Antibody Fv substitutions against a phage head-to-tail stopper

The target was the head-to-tail stopper, or possibly one domain of it, from an unclassified member of the Caudoviricetes, the tailed phages. Its binding site spanned a charged helix, neighbouring strands and loops, and the C-terminal tail.

Target sequence: MSAREELAGIIGGKLIMRSSMTETADAILAAGYRKPRTITTAKELDALPDGSIVAGDWATYQLVFGSWVTLGGPGTVQPTLPATVLHEPEKRA

Starting antibody Fv: VH: QVQLVQSGAEVKKPGSSVKVSCKTSGGLFKNNVMNWVRQAPGQGPEWMGRVYLEDDDTNYAQKFQGRITITADKSTSTAYMELSSLTSEDTAIYYCARRDLLTGSKPFDYWGQGTLVTVSS VL: QSVLTQPPSASGTPGQRVTISCSGSSSNIGSYGANWYQHLPGTAPKLLMSSGTIRASGVPARFSGSKSGTSASLAISGLRSEDEADYYCASRDSDTNEWVFGGGTKLTVL

All structures and binding outcomes described here were computed predictions, not measurements. Binder residues are marked HC (heavy chain) or LC (light chain) and numbered sequentially along each chain, without an antibody numbering scheme. Each mutant was made from and compared with the current lead, the best design up to that point.

In the starting model, HC Y52, D55 and D57 gathered around target K43, while HC R99 and LC R92 formed salt bridges with target D46. HC L101 lay against the same helix. Other CDR-H3 residues reached target W68 and Q78, and the LC covered target D50 and F65 to S67.

1. Three LC substitutions came together: S to L at position 26, G to P at position 33 and S to A at position 51. LC S26 and G33 had grazed target R92 and F65, respectively, while LC S51 had hydrogen-bonded to target S67 and the F65 backbone. The mutant's predicted grip on the target loosened, and the starting design remained the lead. No reliable bound arrangement emerged. Losing the serine hydroxyl at position 51 or stiffening CDR-L1 with proline may have hurt, but the three effects could not be separated.

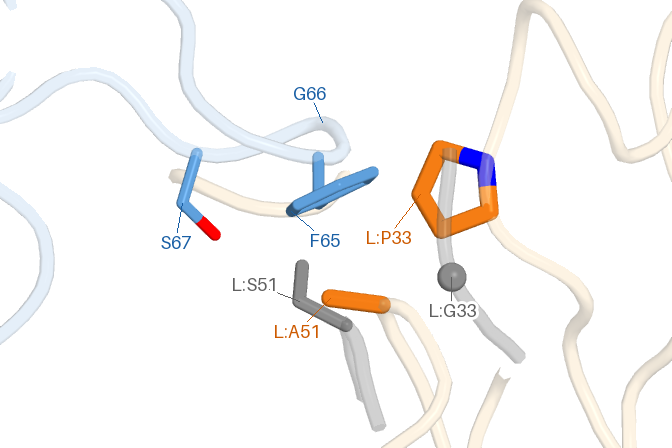
LC S to A at position 51 and G to P at position 33 near target F65, G66 and S67, with old side chains gray, new ones orange and target residues blue. These views use one predicted model apiece and draw its polar contacts as dashes; a bond that most other predictions lack is treated as absent in the text.

2. HC position 105 went from S to P, replacing a CDR-H3 serine that had brushed target G66, S67 and T76. With this substitution, predicted binding stayed put, and the lead was unchanged. Proline still skimmed target G66 and S67, but the backbone hydrogen bond between HC G104 and target W68 disappeared. Any benefit from a stiffer loop may have been offset by that loss.

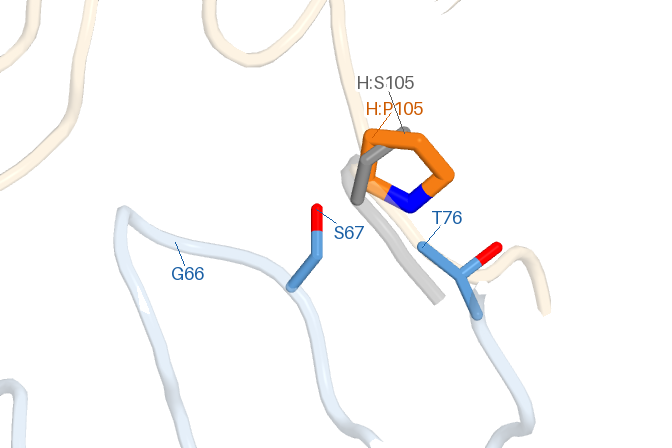
HC S to P at position 105, with target G66, S67 and T76.

3. HC position 104 went from G to N. The glycine had made a backbone-to-backbone hydrogen bond with target W68. Put simply, the binder was predicted to stick more tightly, and this mutant became the current lead. Asparagine rested against target S67 and W68 and hydrogen-bonded to the backbones of W68 and T76, although LC S51 lost its bond to target S67. A small polar side chain probably filled space that glycine had left open while pairing with exposed backbone groups.

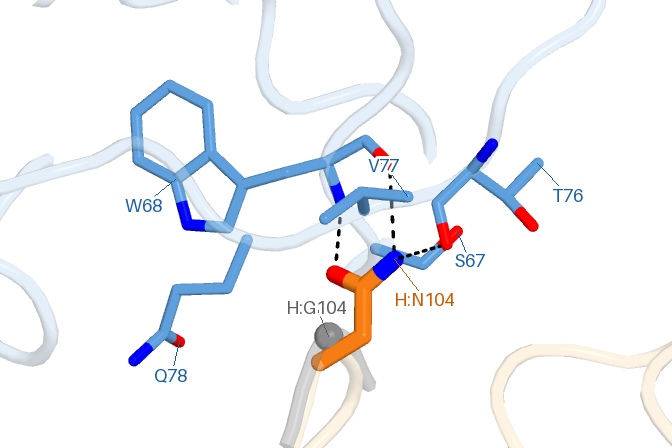
HC G to N at position 104, with target S67, W68, T76, V77 and Q78.

4. LC position 95, in CDR-L3, went from D to R. The aspartate had made only glancing contact with target K91. The modelled grip tightened, and the substitution was carried forward. Arginine lay against the target's terminal A93, and CDR-L1 also engaged the tail: LC S26 hydrogen-bonded to the A93 backbone, LC S27 contacted A93, and the LC G30 backbone bonded to target R92. A longer, positive side chain plausibly suited the end of the target chain, whose carboxylate could repel aspartate.

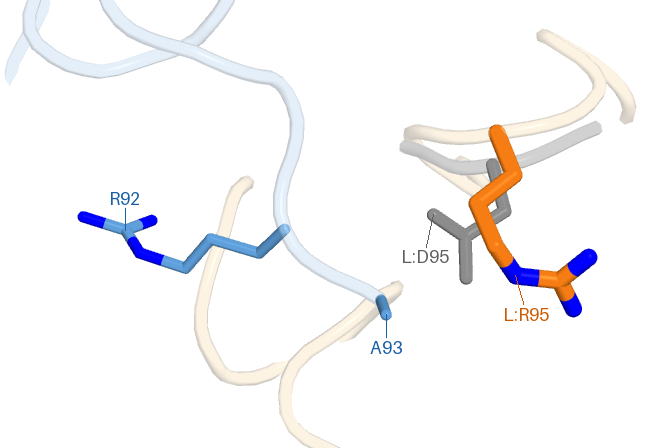
LC D to R at position 95, with target R92 and A93.

5. LC position 32 went from Y to F. In the current lead, this CDR-L1 tyrosine sat loosely among target L48, P49, D50, L63, F65 and G66. When the substitution was made, computed binding held level, and the lead kept tyrosine. Phenylalanine settled against target G66, suggesting that the hydroxyl had contributed little.

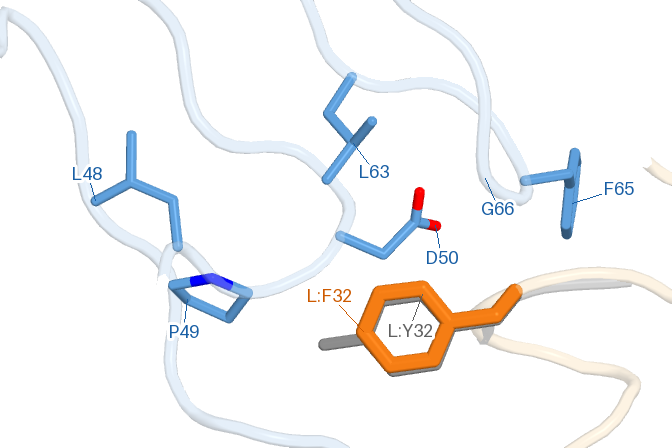
LC Y to F at position 32, with target L48, P49, D50, L63, F65 and G66.

6. HC position 102 went from L to A, shortening a CDR-H3 residue that had only grazed target A42 and Q78. In short, the binder was predicted to stick far less tightly, and the mutant was dropped. It could not be placed on the target with confidence. The leucine's slight contacts did not explain so large a loss, though an indirect effect on loop shape was possible.

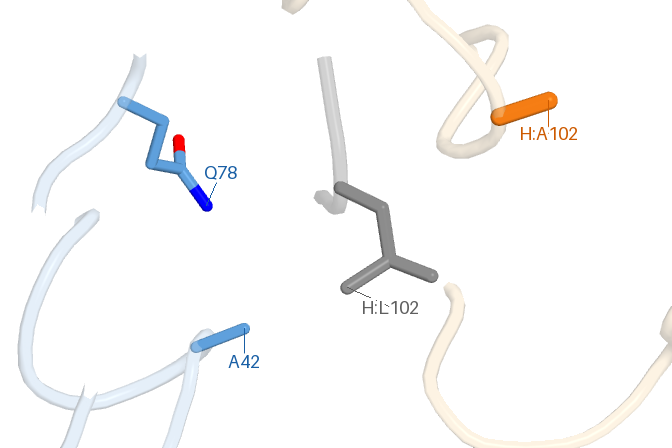
HC L to A at position 102, overlaid on the earlier design's pose, with target A42 and Q78.

7. LC position 29, in CDR-L1, went from I to T. The isoleucine had just reached target F65. The predicted grip neither tightened nor loosened, so the lead stood. Threonine made the same faint contact, suggesting that either branched side chain could serve at this margin of the interface.

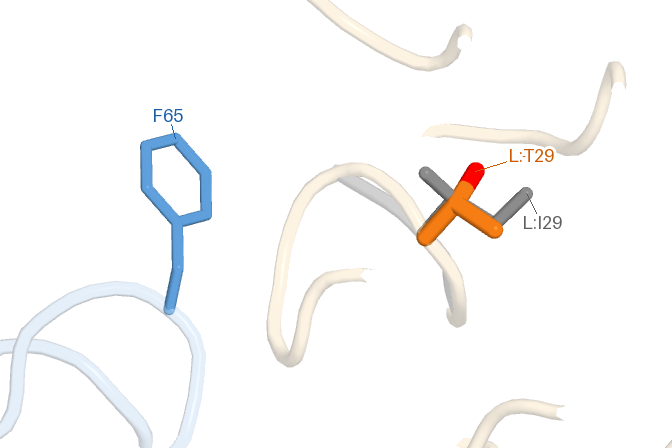
LC I to T at position 29, with target F65.

8. This mutant combined L to A at HC position 102, Y to F at LC position 32 and A to V at LC position 34. The leucine had brushed target A42 and Q78, the tyrosine had skimmed the patch around target D50 and F65, and the alanine had no stable target contact. With all three made, expected binding stayed about the same, and none was kept. HC A102 grazed target Q78, LC F32 skimmed the same patch, and LC V34 remained unengaged. HC N104 gained contact with target V77, while LC S51 lost a bond to the target G66 backbone. The LC changes apparently compensated for the alanine that had been so costly alone, but the contacts did not reveal how.

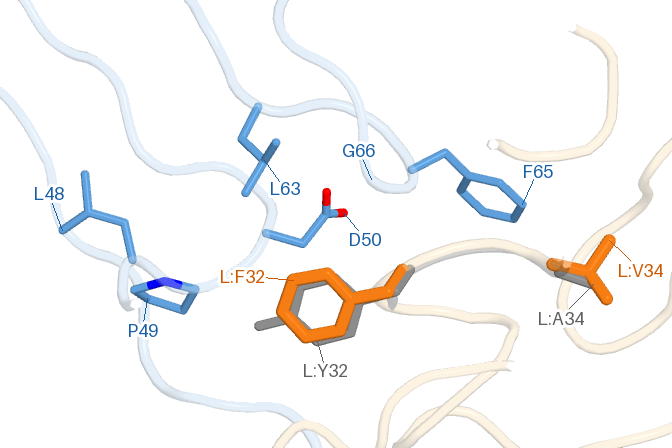
LC Y to F at position 32 and A to V at position 34, with target L48, P49, D50, L63, F65 and G66.

9. The substitutions were N to G at HC position 104, P to A at HC position 107 and S to D at LC position 31. The asparagine had engaged target S67, W68 and T76, the proline had no lasting target contact, and the serine had brushed target D50, F65, G66 and R92. Put simply, this binder was predicted to stick much less tightly, and it was discarded. HC G104 made backbone hydrogen bonds to target W68 and Q78, and LC D31 formed a salt bridge with target R92. HC Y52 and D57 gained helix contacts, but HC L101 lost its packing against target K43, HC K106 its bond to target Q78, and LC S26 its bond to target A93. Reversing the earlier asparagine gain probably contributed, though no substitution could be blamed alone.

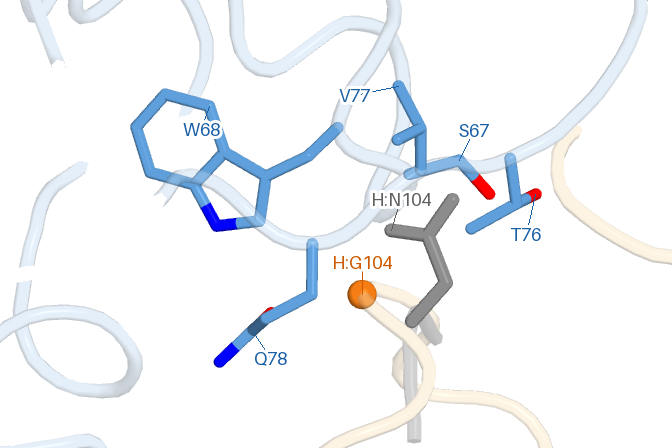
HC N to G at position 104, with target S67, W68, T76, V77 and Q78.

10. This mutant carried Y to D at HC position 52, L to F at HC position 101 and S to E at LC position 94. The tyrosine had leaned on target K43, and the leucine had covered target A42, K43 and D46 while its backbone bonded to Q78. The serine had hydrogen-bonded to the target R92 backbone. The computed grip loosened sharply, and the current lead was retained. No dependable complex was obtained. Lost aromatic packing, crowding against the helix and a disrupted bond to the tail were all possible causes.

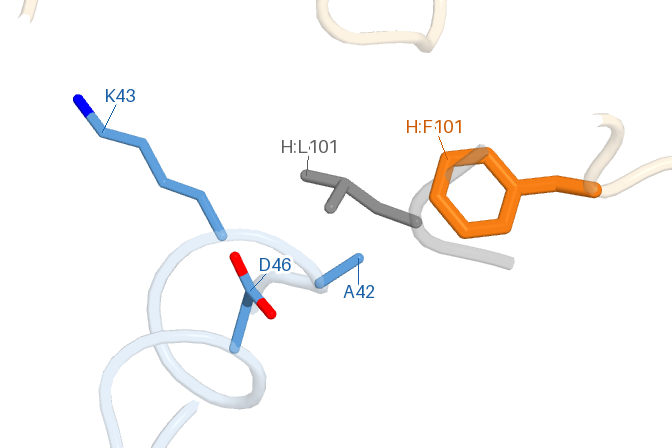
HC L to F at position 101, overlaid on the earlier design's pose, with target A42, K43 and D46.

11. The substitutions were D to G at HC position 56, S to P at HC position 105 and E to D at LC position 98. Neither acidic residue had consistently touched the target, and the serine had grazed target G66 and S67. With these changes, predicted binding went up, and all three entered the current lead. HC P105 pressed against target S67, HC N104 against target Q78 and LC Y32 against target D50. Hydrogen bonds from HC N104 to target T76 and LC S51 to target G66 were lost, as was HC K106 packing against target D46. Proline alone had made no difference in the starting design, so the gain may have depended on its companion substitutions or on the asparagine now beside it.

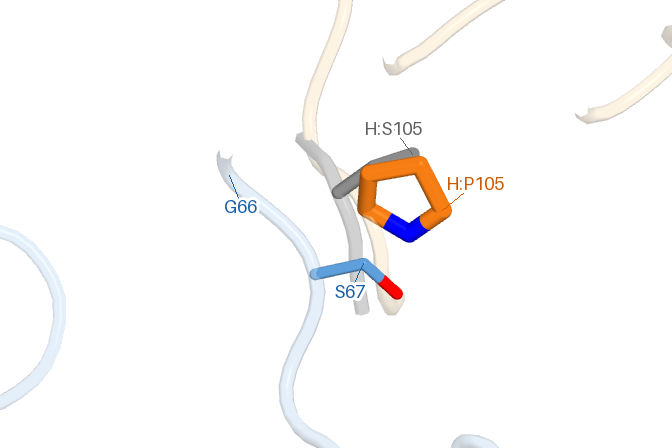
HC S to P at position 105, with target G66 and S67.

12. HC position 99, in CDR-H3, went from R to H. The arginine had formed a salt bridge with target D46. The mutant's modelled grip became far looser, and arginine stayed. Histidine scarcely reached target D46, and LC R92 also lost its hydrogen bond to that residue's backbone. Being shorter and mostly uncharged at neutral pH, histidine probably could not sustain the network around this aspartate.

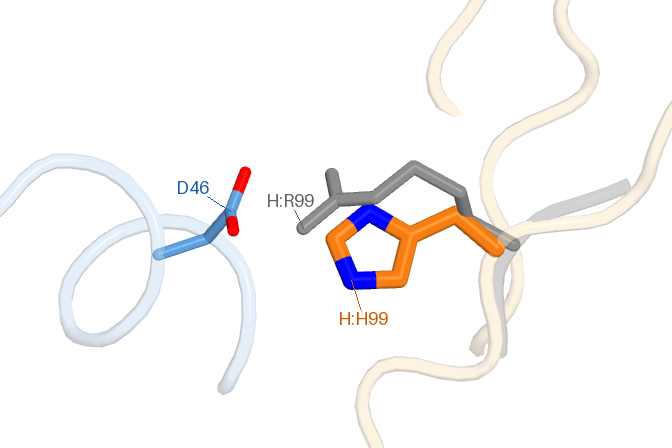
HC R to H at position 99, with target D46.

13. LC position 31 went from S to T, replacing a serine that had hydrogen-bonded to target R92. The predicted grip loosened, and the substitution was not kept. Threonine lay against target D50 and no longer made that bond. Its extra methyl group may have turned the hydroxyl away from the tail.

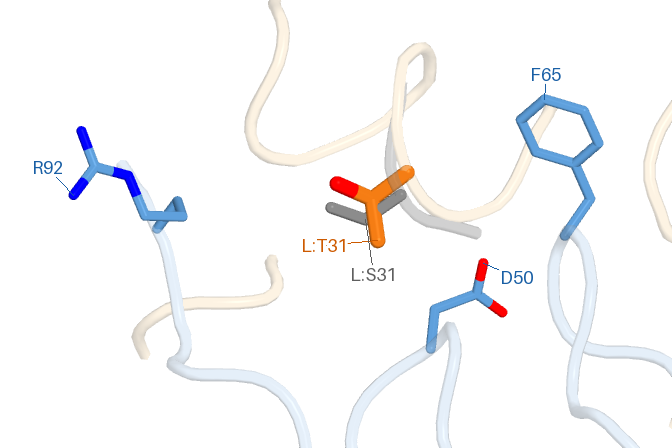
LC S to T at position 31, with target D50, F65 and R92.

14. LC position 54, in CDR-L2, went from I to L. The isoleucine had lightly touched target S67. After the swap, computed binding stayed put, as did the lead. Leucine made the same marginal contact, so the branching of this side chain seemed to matter little.

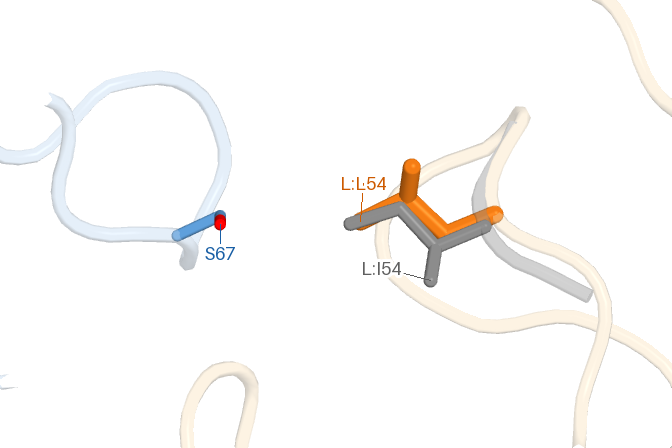
LC I to L at position 54, with target S67.

15. LC position 95 went from R to K. The arginine had rested on target A93. Put simply, the binder was expected to stick just as before, and the lead kept arginine. Lysine preserved the contact, suggesting that length and positive charge mattered more than arginine's particular end group.

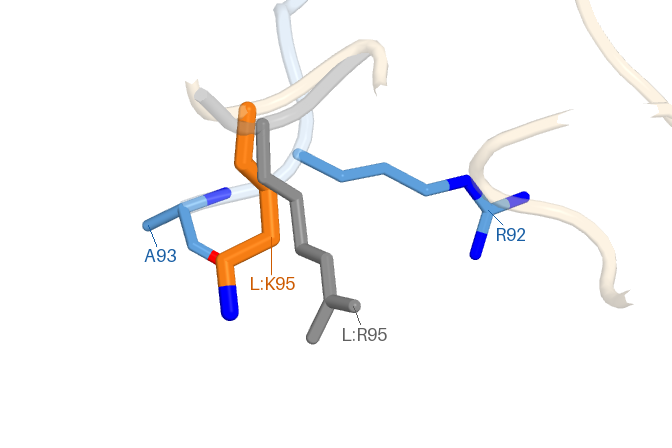
LC R to K at position 95, with target R92 and A93.

16. LC position 33 went from G to A, where glycine had brushed target F65. The modelled grip was neither tighter nor looser, and glycine was retained. Alanine nestled against target F65. There appeared to be room for a methyl group, but little to gain from it.

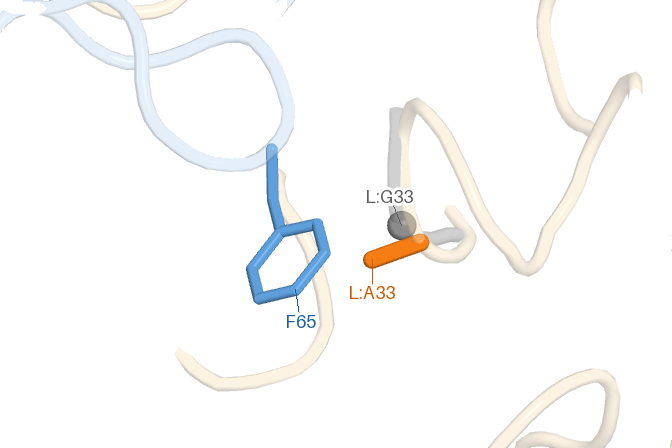
LC G to A at position 33, with target F65.

17. LC position 27 went from S to D. The serine had sat against target A93. With aspartate there, predicted binding held steady, and the lead did not change. A salt bridge formed with target R92, but LC S26 and S94 lost their hydrogen bonds to the backbones of target A93 and R92, respectively. The new charge pair probably only made up for those losses.

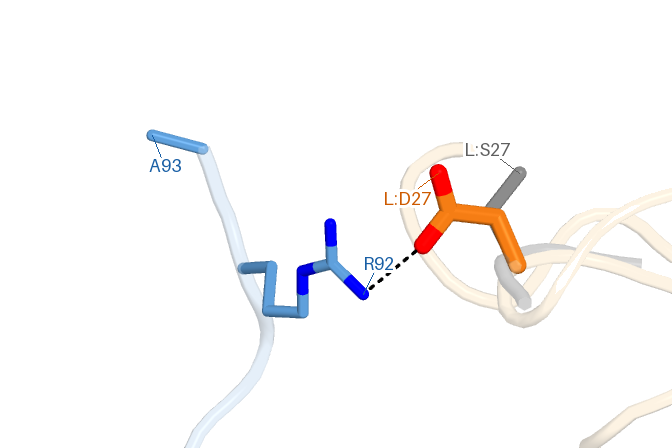
LC S to D at position 27, with target R92 and A93.

The best design overall was mutant 11: VH: QVQLVQSGAEVKKPGSSVKVSCKTSGGLFKNNVMNWVRQAPGQGPEWMGRVYLEDGDTNYAQKFQGRITITADKSTSTAYMELSSLTSEDTAIYYCARRDLLTNPKPFDYWGQGTLVTVSS VL: QSVLTQPPSASGTPGQRVTISCSGSSSNIGSYGANWYQHLPGTAPKLLMSSGTIRASGVPARFSGSKSGTSASLAISGLRSEDEADYYCASRDSRTNDWVFGGGTKLTVL

Its HC carried D to G at position 56, G to N at position 104 and S to P at position 105. Its LC carried D to R at position 95 and E to D at position 98. It was predicted to bind far better than the starting design, with moderate confidence in the modelled interface.

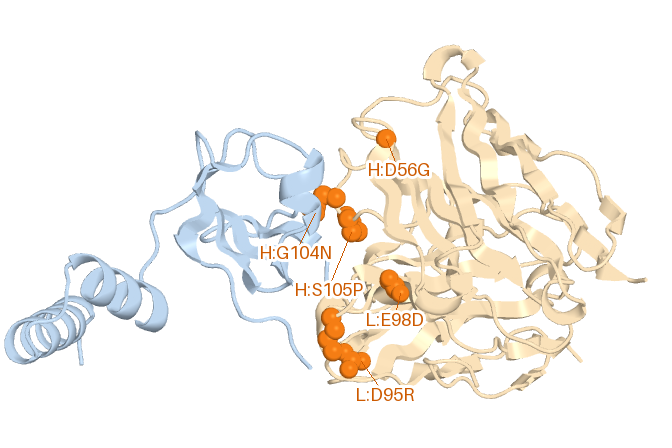
The whole final complex, with the target pale blue, the binder pale orange and side chains that differ from the start as orange spheres.

Against this target, the predictions favored matching the charges on the helix: arginines at HC 99 and LC 92 for target D46, and aspartates at HC 55 and 57 for target K43. HC Y52 and L101 supplied packing there, although only HC R99 in this group was tested alone. Around target S67, W68 and Q78, the predictions favored a compact, hydrogen-bonding asparagine at HC 104 and accommodated proline beside it. At the tail, they favored a long positive residue at LC 95 and serine at LC 31, supported by hydrogen bonds from LC S26 and S94.

The predictions argued against histidine at HC 99, threonine at LC 31 and trimming HC L102 to alanine on its own. Conservative swaps at lightly contacting positions offered little, and an added salt bridge brought no predicted gain when existing hydrogen bonds were lost with it.